Sequence variants of a nanobody designed against the UPF0235 protein GW756_03580

The starting design was a 125-residue nanobody (VHH), modelled against the bacterial UPF0235 protein GW756_03580 at a site spanning helix, strand and loop residues.

Target sequence: MEFLASLKAQLKSKKDLKLKVKVTPSAPRSEIFDQLADGTLKVRLQAPPENGKANKALLKLLQKEFNAEAEIISGETSSKKQIRLDSREEP

Starting nanobody: QVQLVETGGGLVQTGGSLRLSCKASGRTSRLTSMGWFRQAPGKERDFVAKIRLRKGSTTYADSVKGRFTISRDNASNMVYLLMNNLKPEDTAVYYCAASDVLLIRQTSASDYDYWGQGTQVTVSS

Predicted complex (target, then binder):
Amino acid sequence: MEFLASLKAQLKSKKDLKLKVKVTPSAPRSEIFDQLADGTLKVRLQAPPENGKANKALLKLLQKEFNAEAEIISGETSSKKQIRLDSREEP
Amino acid sequence: QVQLVETGGGLVQTGGSLRLSCKASGRTSRLTSMGWFRQAPGKERDFVAKIRLRKGSTTYADSVKGRFTISRDNASNMVYLLMNNLKPEDTAVYYCAASDVLLIRQTSASDYDYWGQGTQVTVSS
């Protein structure tokens, strides 16, 4: 997906990046599968909807995809969340 | 997986100091945070302190703030807890804990996936 490559390039350049995500829990597998017109990433998660489990699964997915540390900075209990990524890579 | 081993526990008088060490080994490259919990007899494990390994930011329980200092040495995969001005109520088994995610609060034992065996700290009157 080309939008992921663009985001990875931005993250590498800026070392951190804020993302909006919309989460659908209880899916057959965890994946980033689309991007809305405003840039929000659509994410489905295998984990159940309970906040703690889905949030951990989301953060692990994003950390692996972007090779970065991820934290929820708003929307902890909402399907719409803001995430800060901090790149593990050095320029 | 990740293995955590605590050292540095022991017996110390009120007002004394100890430094605990935790060595992380195994698949440590994905760890984001490490911390310390303590458990007195008959009580639950209580949060003491945590540190974000990459950035070094720290969080402390109110009961230890100003007396305890958490630090890390990423080159050796070590985390330390310097405990100053110890009190009898600090007597507990101290556990090192680690996580591979950053959570907003991260002060509950259920927020951590890897645990050490614990080291006894006893503060005598």

All structures were computed, and each change in binding reflects how a structure prediction model rated the interface rather than any measurement. Residues were numbered sequentially along each chain, without an antibody numbering scheme.

The nanobody's CDR2 faced an acidic patch, where R52 formed salt bridges with target E69, E71 and D86, R54 lay against target E69, and K55 paired with target D86. CDR3 met a basic helical surface, with D100 pairing with target K60, D113 pairing with target K56, and V101 resting on target K56, L59 and K60. Further along this loop, L102 and I104 reached the target's strands. In CDR1, T32 touched target E69, and R30 lay near the like charge of target R88. A script chose the mutations and applied them to the parent sequence, meaning the best design at that point.

Variant 1. Mutation of I to L at position 104, in CDR3, increased predicted affinity. The isoleucine had rested against target I72 and E76, whereas the leucine kept only the contact with E76. The two side chains differ in where they branch, but the contacts did not explain the gain. L104 entered the parent sequence.

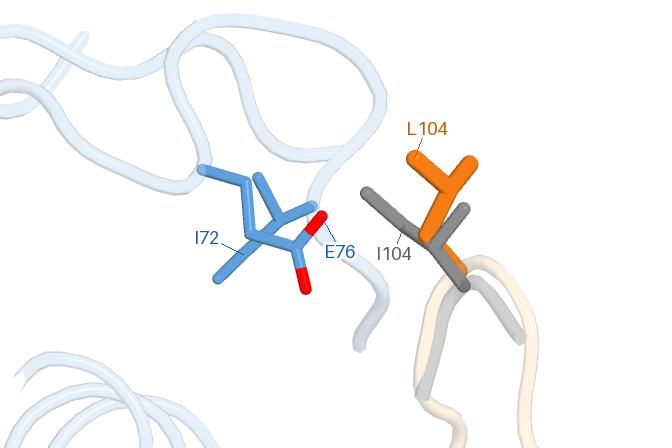
I to L at position 104, with the old side chain in gray, the new one in orange, and target I72 and E76 in blue. These views use one predicted model apiece and draw its polar contacts as dashes; the text follows the consensus of the predictions, so the two can differ.

Variant 2. Three CDR3 mutations, L to G at position 103, S to I at position 110 and D to Y at position 111, gave stronger predicted binding. L103 had only grazed the target helix, while G103 made a backbone-to-backbone hydrogen bond with target A70. I110 kept the backbone hydrogen bond to target K56 and added contact with target G52. Y111 lay against target N55 and K56, where the aspartate had made little contact. The pose shifted, and salt bridges were lost from binder R52 to target E71, K55 to target D86 and D100 to target K60, although R54 gained one with target E69. Better coverage of the helix and a closer backbone approach may have outweighed these losses, but no mutation could be credited alone. All three were carried forward.

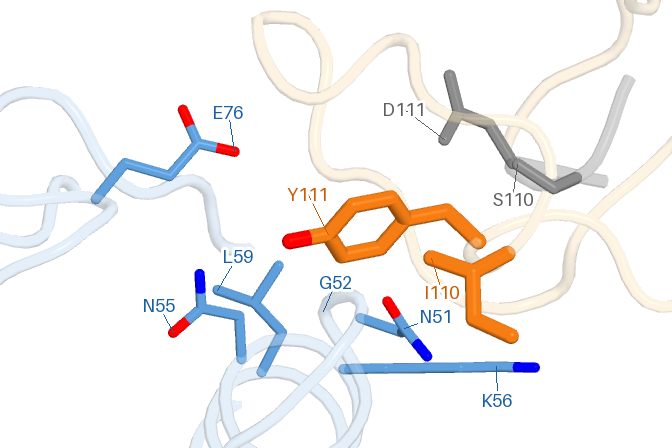
D to Y at position 111 and S to I at position 110, with target G52, N55, K56, L59 and E76.

Variant 3. Changing R to A at position 54, in CDR2, was predicted to be damaging. The arginine had formed a salt bridge with target E69 and a hydrogen bond to the backbone of target S87, whereas alanine scarcely reached E69. A new backbone hydrogen bond from binder L104 to target E71 did not compensate, suggesting that this acidic patch favored a long, positively charged side chain. R54 was retained.

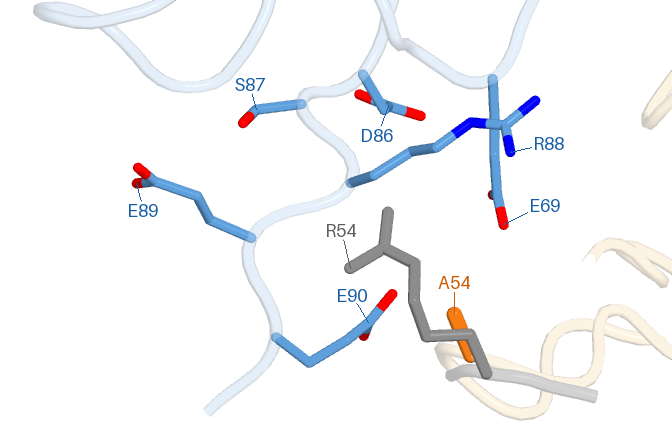
R to A at position 54, with target E69, D86 and S87.

Variant 4. Predicted binding was weaker after mutation of R to P at position 105, in CDR3. The arginine had lain against target E71 and I73, engaging E71 through both a salt bridge and a backbone hydrogen bond. Proline, which has neither a charge nor a backbone NH, only brushed target E71 and I72. Binder L102, G103 and Q106 also lost hydrogen bonds, so proline probably disturbed the surrounding loop in this sequence, despite some new packing nearby. The parent sequence was unchanged.

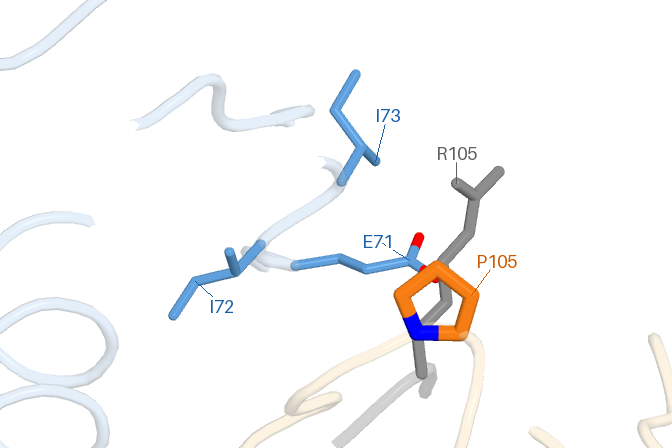
R to P at position 105, with target E71, I72 and I73.

Variant 5. With L to A at position 102, R to P at position 105 and I to G at position 110, predicted affinity decreased sharply. A102 kept the backbone hydrogen bond to target Q63 but gave up the leucine's contact with target E69. P105 rested on target I72 in place of the arginine's contacts, and G110 lost both the packing against target G52 and the hydrogen bond to target K56. Several salt bridges returned elsewhere, but apparently could not offset the loss of side-chain surface along CDR3. None of the mutations was kept.

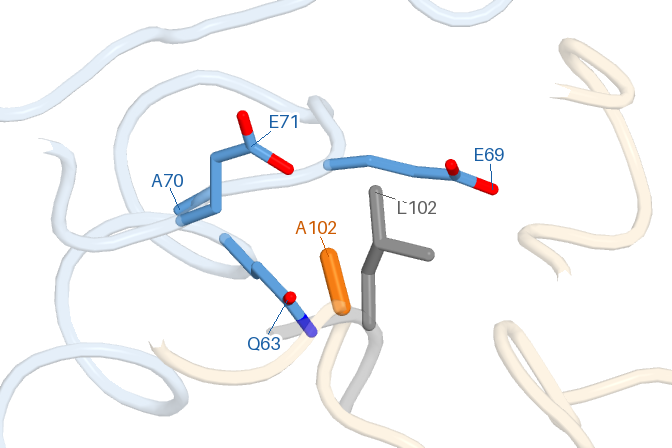
L to A at position 102, with target Q63, E69, A70 and E71.

Variant 6. The combination of K to R at position 55, I to S at position 110 and Y to F at position 111 was expected to hurt. In CDR2, R55 paired with target D86, where the lysine had no stable contact. F111 spread over target G52, N55, K56 and L59, while S110 lost the isoleucine's contact with G52. Elsewhere, binder G103 lost its hydrogen bond to target A70, and R105 lost its salt bridge to target E71 and its contact with target I73. The cost may have lain partly along this strand, and the variant was discarded.

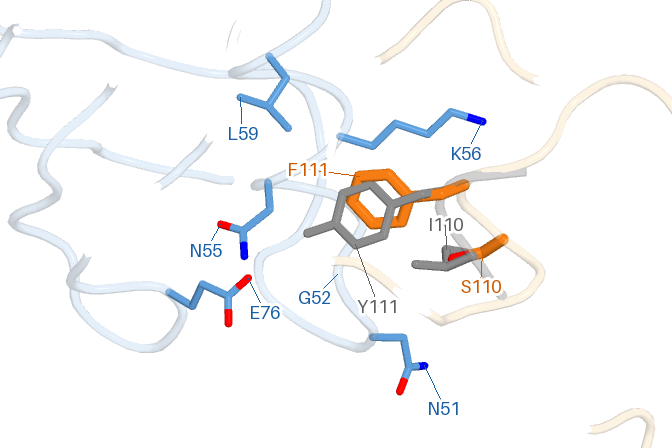
Y to F at position 111 and I to S at position 110, with target G52, N55, K56 and L59.

Variant 7. A nanobody carrying S to T at position 57, Q to S at position 106 and I to E at position 110 was expected to be a weaker binder. Position 57, in CDR2, made no lasting contact in either form. Q106 had hydrogen-bonded to the backbone of target I72 and lain against target I72 and E76, and serine replaced none of this here. E110 kept the backbone hydrogen bond to target K56 but no longer covered target G52. Either CDR3 loss could have contributed, and the parent sequence was retained.

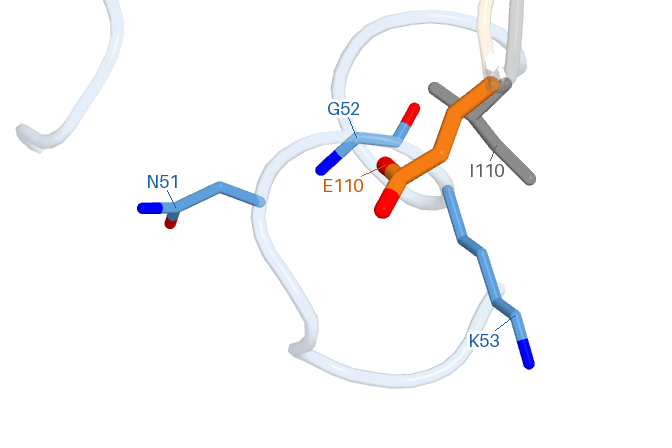
I to E at position 110, with target N51, G52 and K53.

Variant 8. Mutation of D to E at position 100, in CDR3, was predicted to be tolerated, with essentially no change. Both residues hydrogen-bonded to target Q63 through their backbone, an interaction that need not depend on side-chain length. The longer acid found no new partner in this pose and was not adopted.

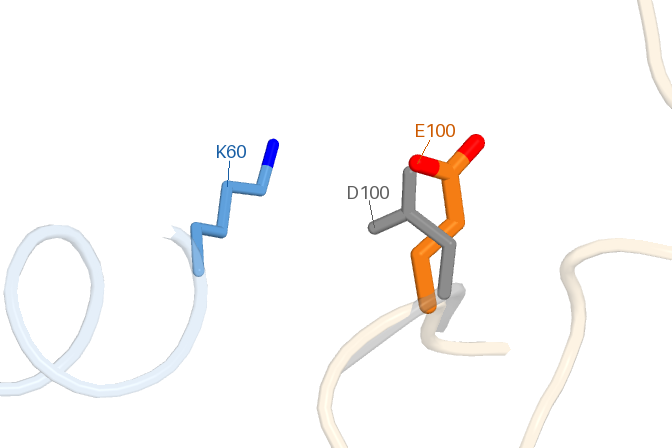
D to E at position 100, with target K60.

Variant 9. Three adjacent mutations, L to G at position 104, R to P at position 105 and Q to S at position 106, were together predicted to be advantageous. Position 104 touched the target only lightly before and after. P105 exchanged the arginine's contacts with target E71 and I73 for packing against target I72 and E76. S106 gave up the glutamine's hold on target I72 and hydrogen-bonded to target E76 through both backbone and side chain. The backbone pairing with target A70 moved from binder G103 to L102, and binder K55 regained its salt bridge to target D86. P105 and S106 had each appeared in variants with weaker predicted binding, so their value seemed to depend on their neighbors, perhaps because a flexible G104 let the loop accommodate the rigid proline. All three joined the parent sequence.

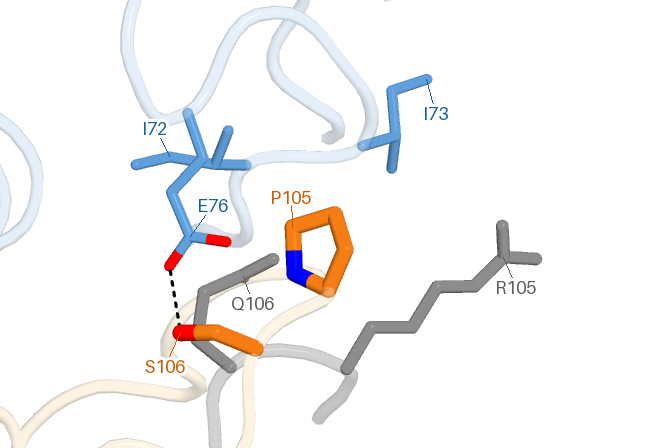
R to P at position 105 and Q to S at position 106, with target I72, I73 and E76 and the parent superimposed on the variant's pose.

Variant 10. Combining R to N at position 54, P to G at position 105 and D to G at position 113 made predicted binding much weaker. N54 lost the salt bridge to target E69, G105 lost the proline's packing against target I72 and E76, and G113 lost the salt bridges to target K56 and K60. The backbone pairing of binder L102 with target A70 also disappeared. Removing charge pairs on both sides of the site while loosening the loop probably accounted for the size of the effect. The mutations were not kept.

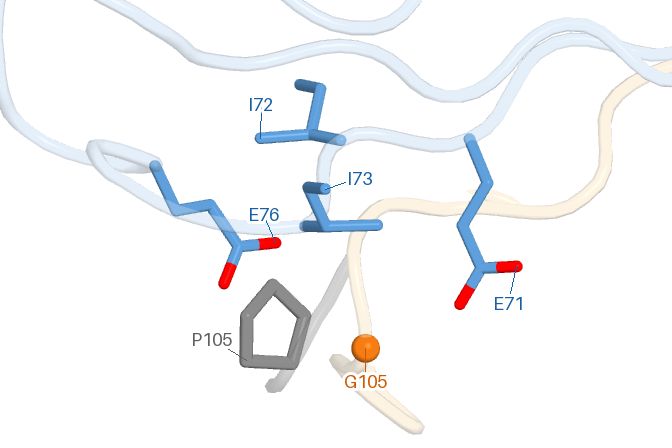
P to G at position 105, with target E71, I72, I73 and E76.

Variant 11. Mutation of K to R at position 55 left predicted affinity about the same. Either residue formed a salt bridge with target D86, suggesting that the two positive side chains were interchangeable here. Added contacts from binder R52 and R54 to the same aspartate brought no evident benefit, and K55 remained.

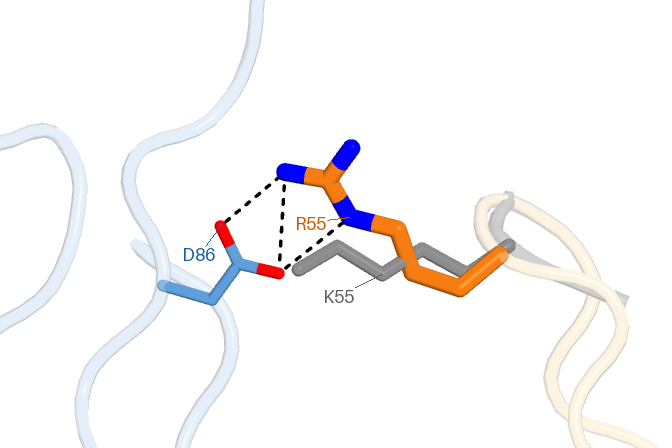
K to R at position 55, with target D86.

Variant 12. Mutation of D to E at position 100, now made in the parent sequence from variant 9, was expected to help. The backbone hydrogen bond to target Q63 persisted, and the glutamate added a salt bridge with target K60. No such bridge had formed in variant 8, so the extra methylene group appeared useful only once the altered CDR3 brought the lysine within reach. E100 was carried forward.

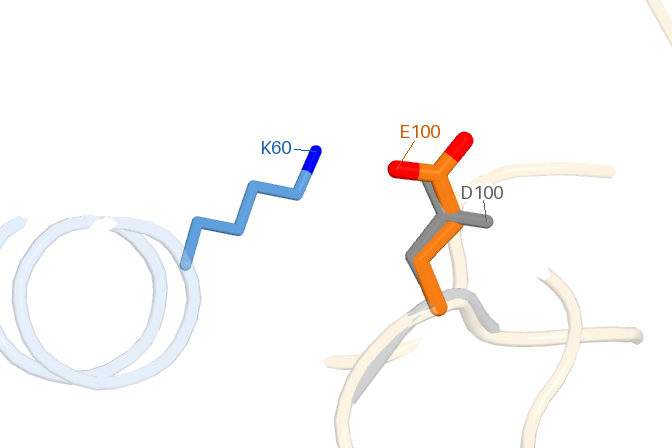
D to E at position 100, shown beside target K60.

Variant 13. Predicted affinity decreased with L to I at position 102, P to Q at position 105 and S to T at position 106. I102 reproduced the leucine's contacts with target E69, A70 and E71, and T106 kept the hydrogen bonds to target E76 while adding packing there. Q105 traded the proline's packing for contact with target I73 and a backbone hydrogen bond to target E76. Loss of the proline ring may have mattered, but the contacts offered no clear explanation. The variant was set aside.

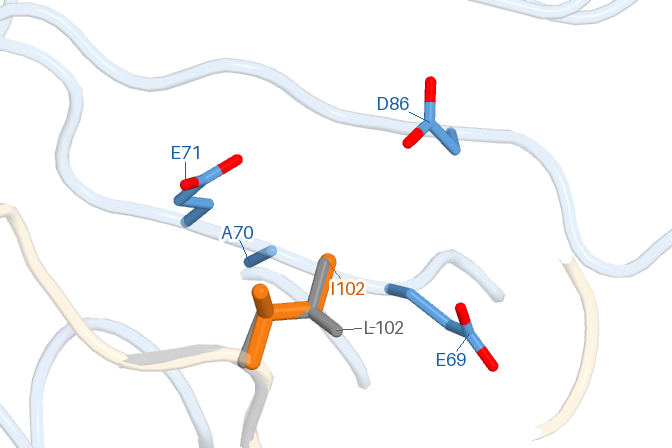
L to I at position 102, with target E69, A70, E71 and D86.

Variant 14. Together, K to Y at position 55, V to E at position 101 and S to H at position 106 were predicted to be severely damaging. The nanobody could not be placed reliably, so its new contacts were unknown. In the parent, K55 had paired with target D86, V101 had rested on target L59 and K60, and S106 had hydrogen-bonded to target E76. A lost charge pair, a carboxylate beside a leucine and a bulky ring in place of serine were all plausible causes. The parent sequence stood.

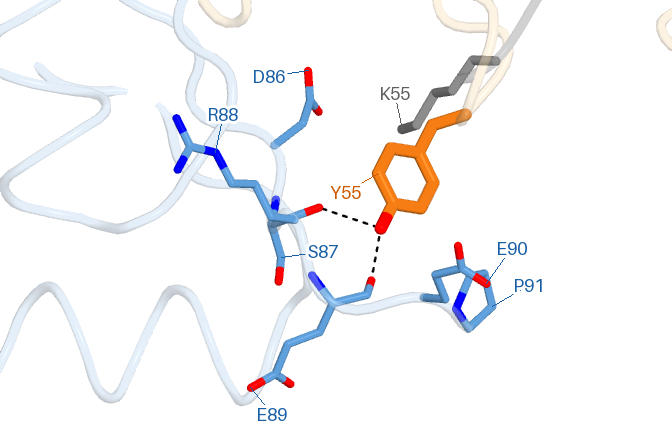
K to Y at position 55, with target D86, S87 and R88.

Variant 15. The single mutation of Y to H at position 111 caused a large decrease in predicted affinity. The tyrosine had lain against target N55, K56, L59 and E76 and hydrogen-bonded to N55 and E76, linking the target's helix and loop. Histidine made only glancing contacts, and binder L102 lost its backbone pairing with target A70. The smaller ring was probably unable to span this site and steady CDR3. Y111 was retained.

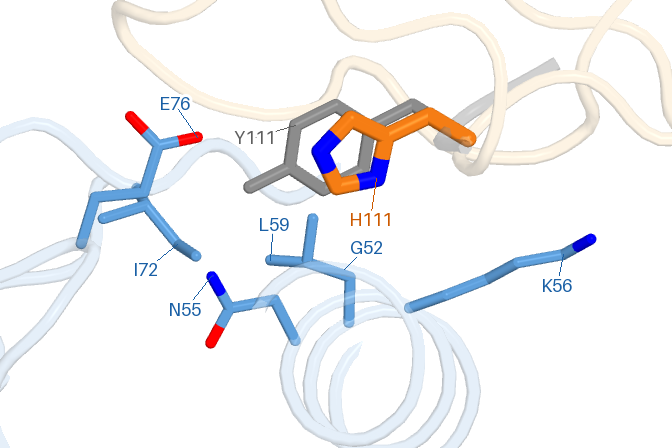
Y to H at position 111, with target G52, N55, K56, L59, I72 and E76.

Variant 16. A design with L to R at position 102, G to Q at position 104 and P to Y at position 105 was expected to be a far weaker binder. Its placement was too uncertain for contacts to be assigned. The mutations replaced a leucine lying along target E69, A70 and E71, a flexible glycine, and a proline seated on target I72 and E76. Three larger side chains may have prevented the loop from lying close to the strand. None was adopted.

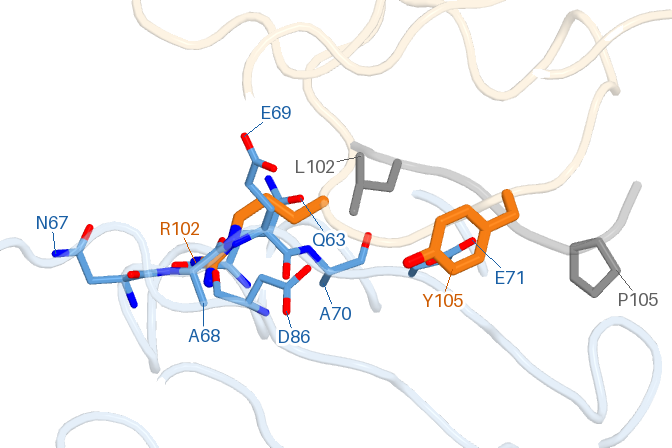
L to R at position 102 and P to Y at position 105, with the variant superimposed on the parent's pose beside target Q63, E69, A70 and E71.

The best design overall was variant 12, which had a confidently modelled interface and much stronger predicted binding than the starting nanobody. Its new residues all lay in CDR3 and were E100, G103, G104, P105, S106, I110 and Y111.

Final nanobody: QVQLVETGGGLVQTGGSLRLSCKASGRTSRLTSMGWFRQAPGKERDFVAKIRLRKGSTTYADSVKGRFTISRDNASNMVYLLMNNLKPEDTAVYYCAASEVLGGPSTSAIYYDYWGQGTQVTVSS

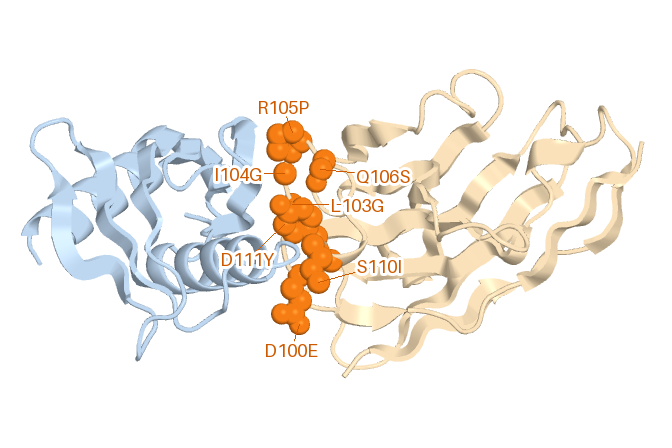
The final complex, with the target in pale blue, the nanobody in pale orange and the side chains that differ from the start as orange spheres.

Taken together, the predictions favored a binder that matched both charged regions of this target. Basic side chains at binder positions 52, 54 and 55 met target E69 and D86, with arginine preferred to alanine at 54 and either lysine or arginine accepted at 55. Acidic side chains at binder positions 100 and 113 met the target's helical lysines, with glutamate preferred at 100 when it could reach target K60. Against the helix, the clearest preference was for tyrosine at binder position 111. Nonpolar V101 and I110 added packing there, although they were only ever changed alongside other residues.

Along the target strand, the predictions favored a compact loop at binder positions 102 to 106. The backbones of L102 and G103 paired with target A70 and I72, G104 probably supplied flexibility, and P105 and S106 engaged target E76, with the last three favored as a set. They disfavored shortening R54, replacing Y111 with histidine and introducing P105 without the neighboring changes, as well as combinations that removed charge pairs, replaced I110 or crowded the loop with large side chains.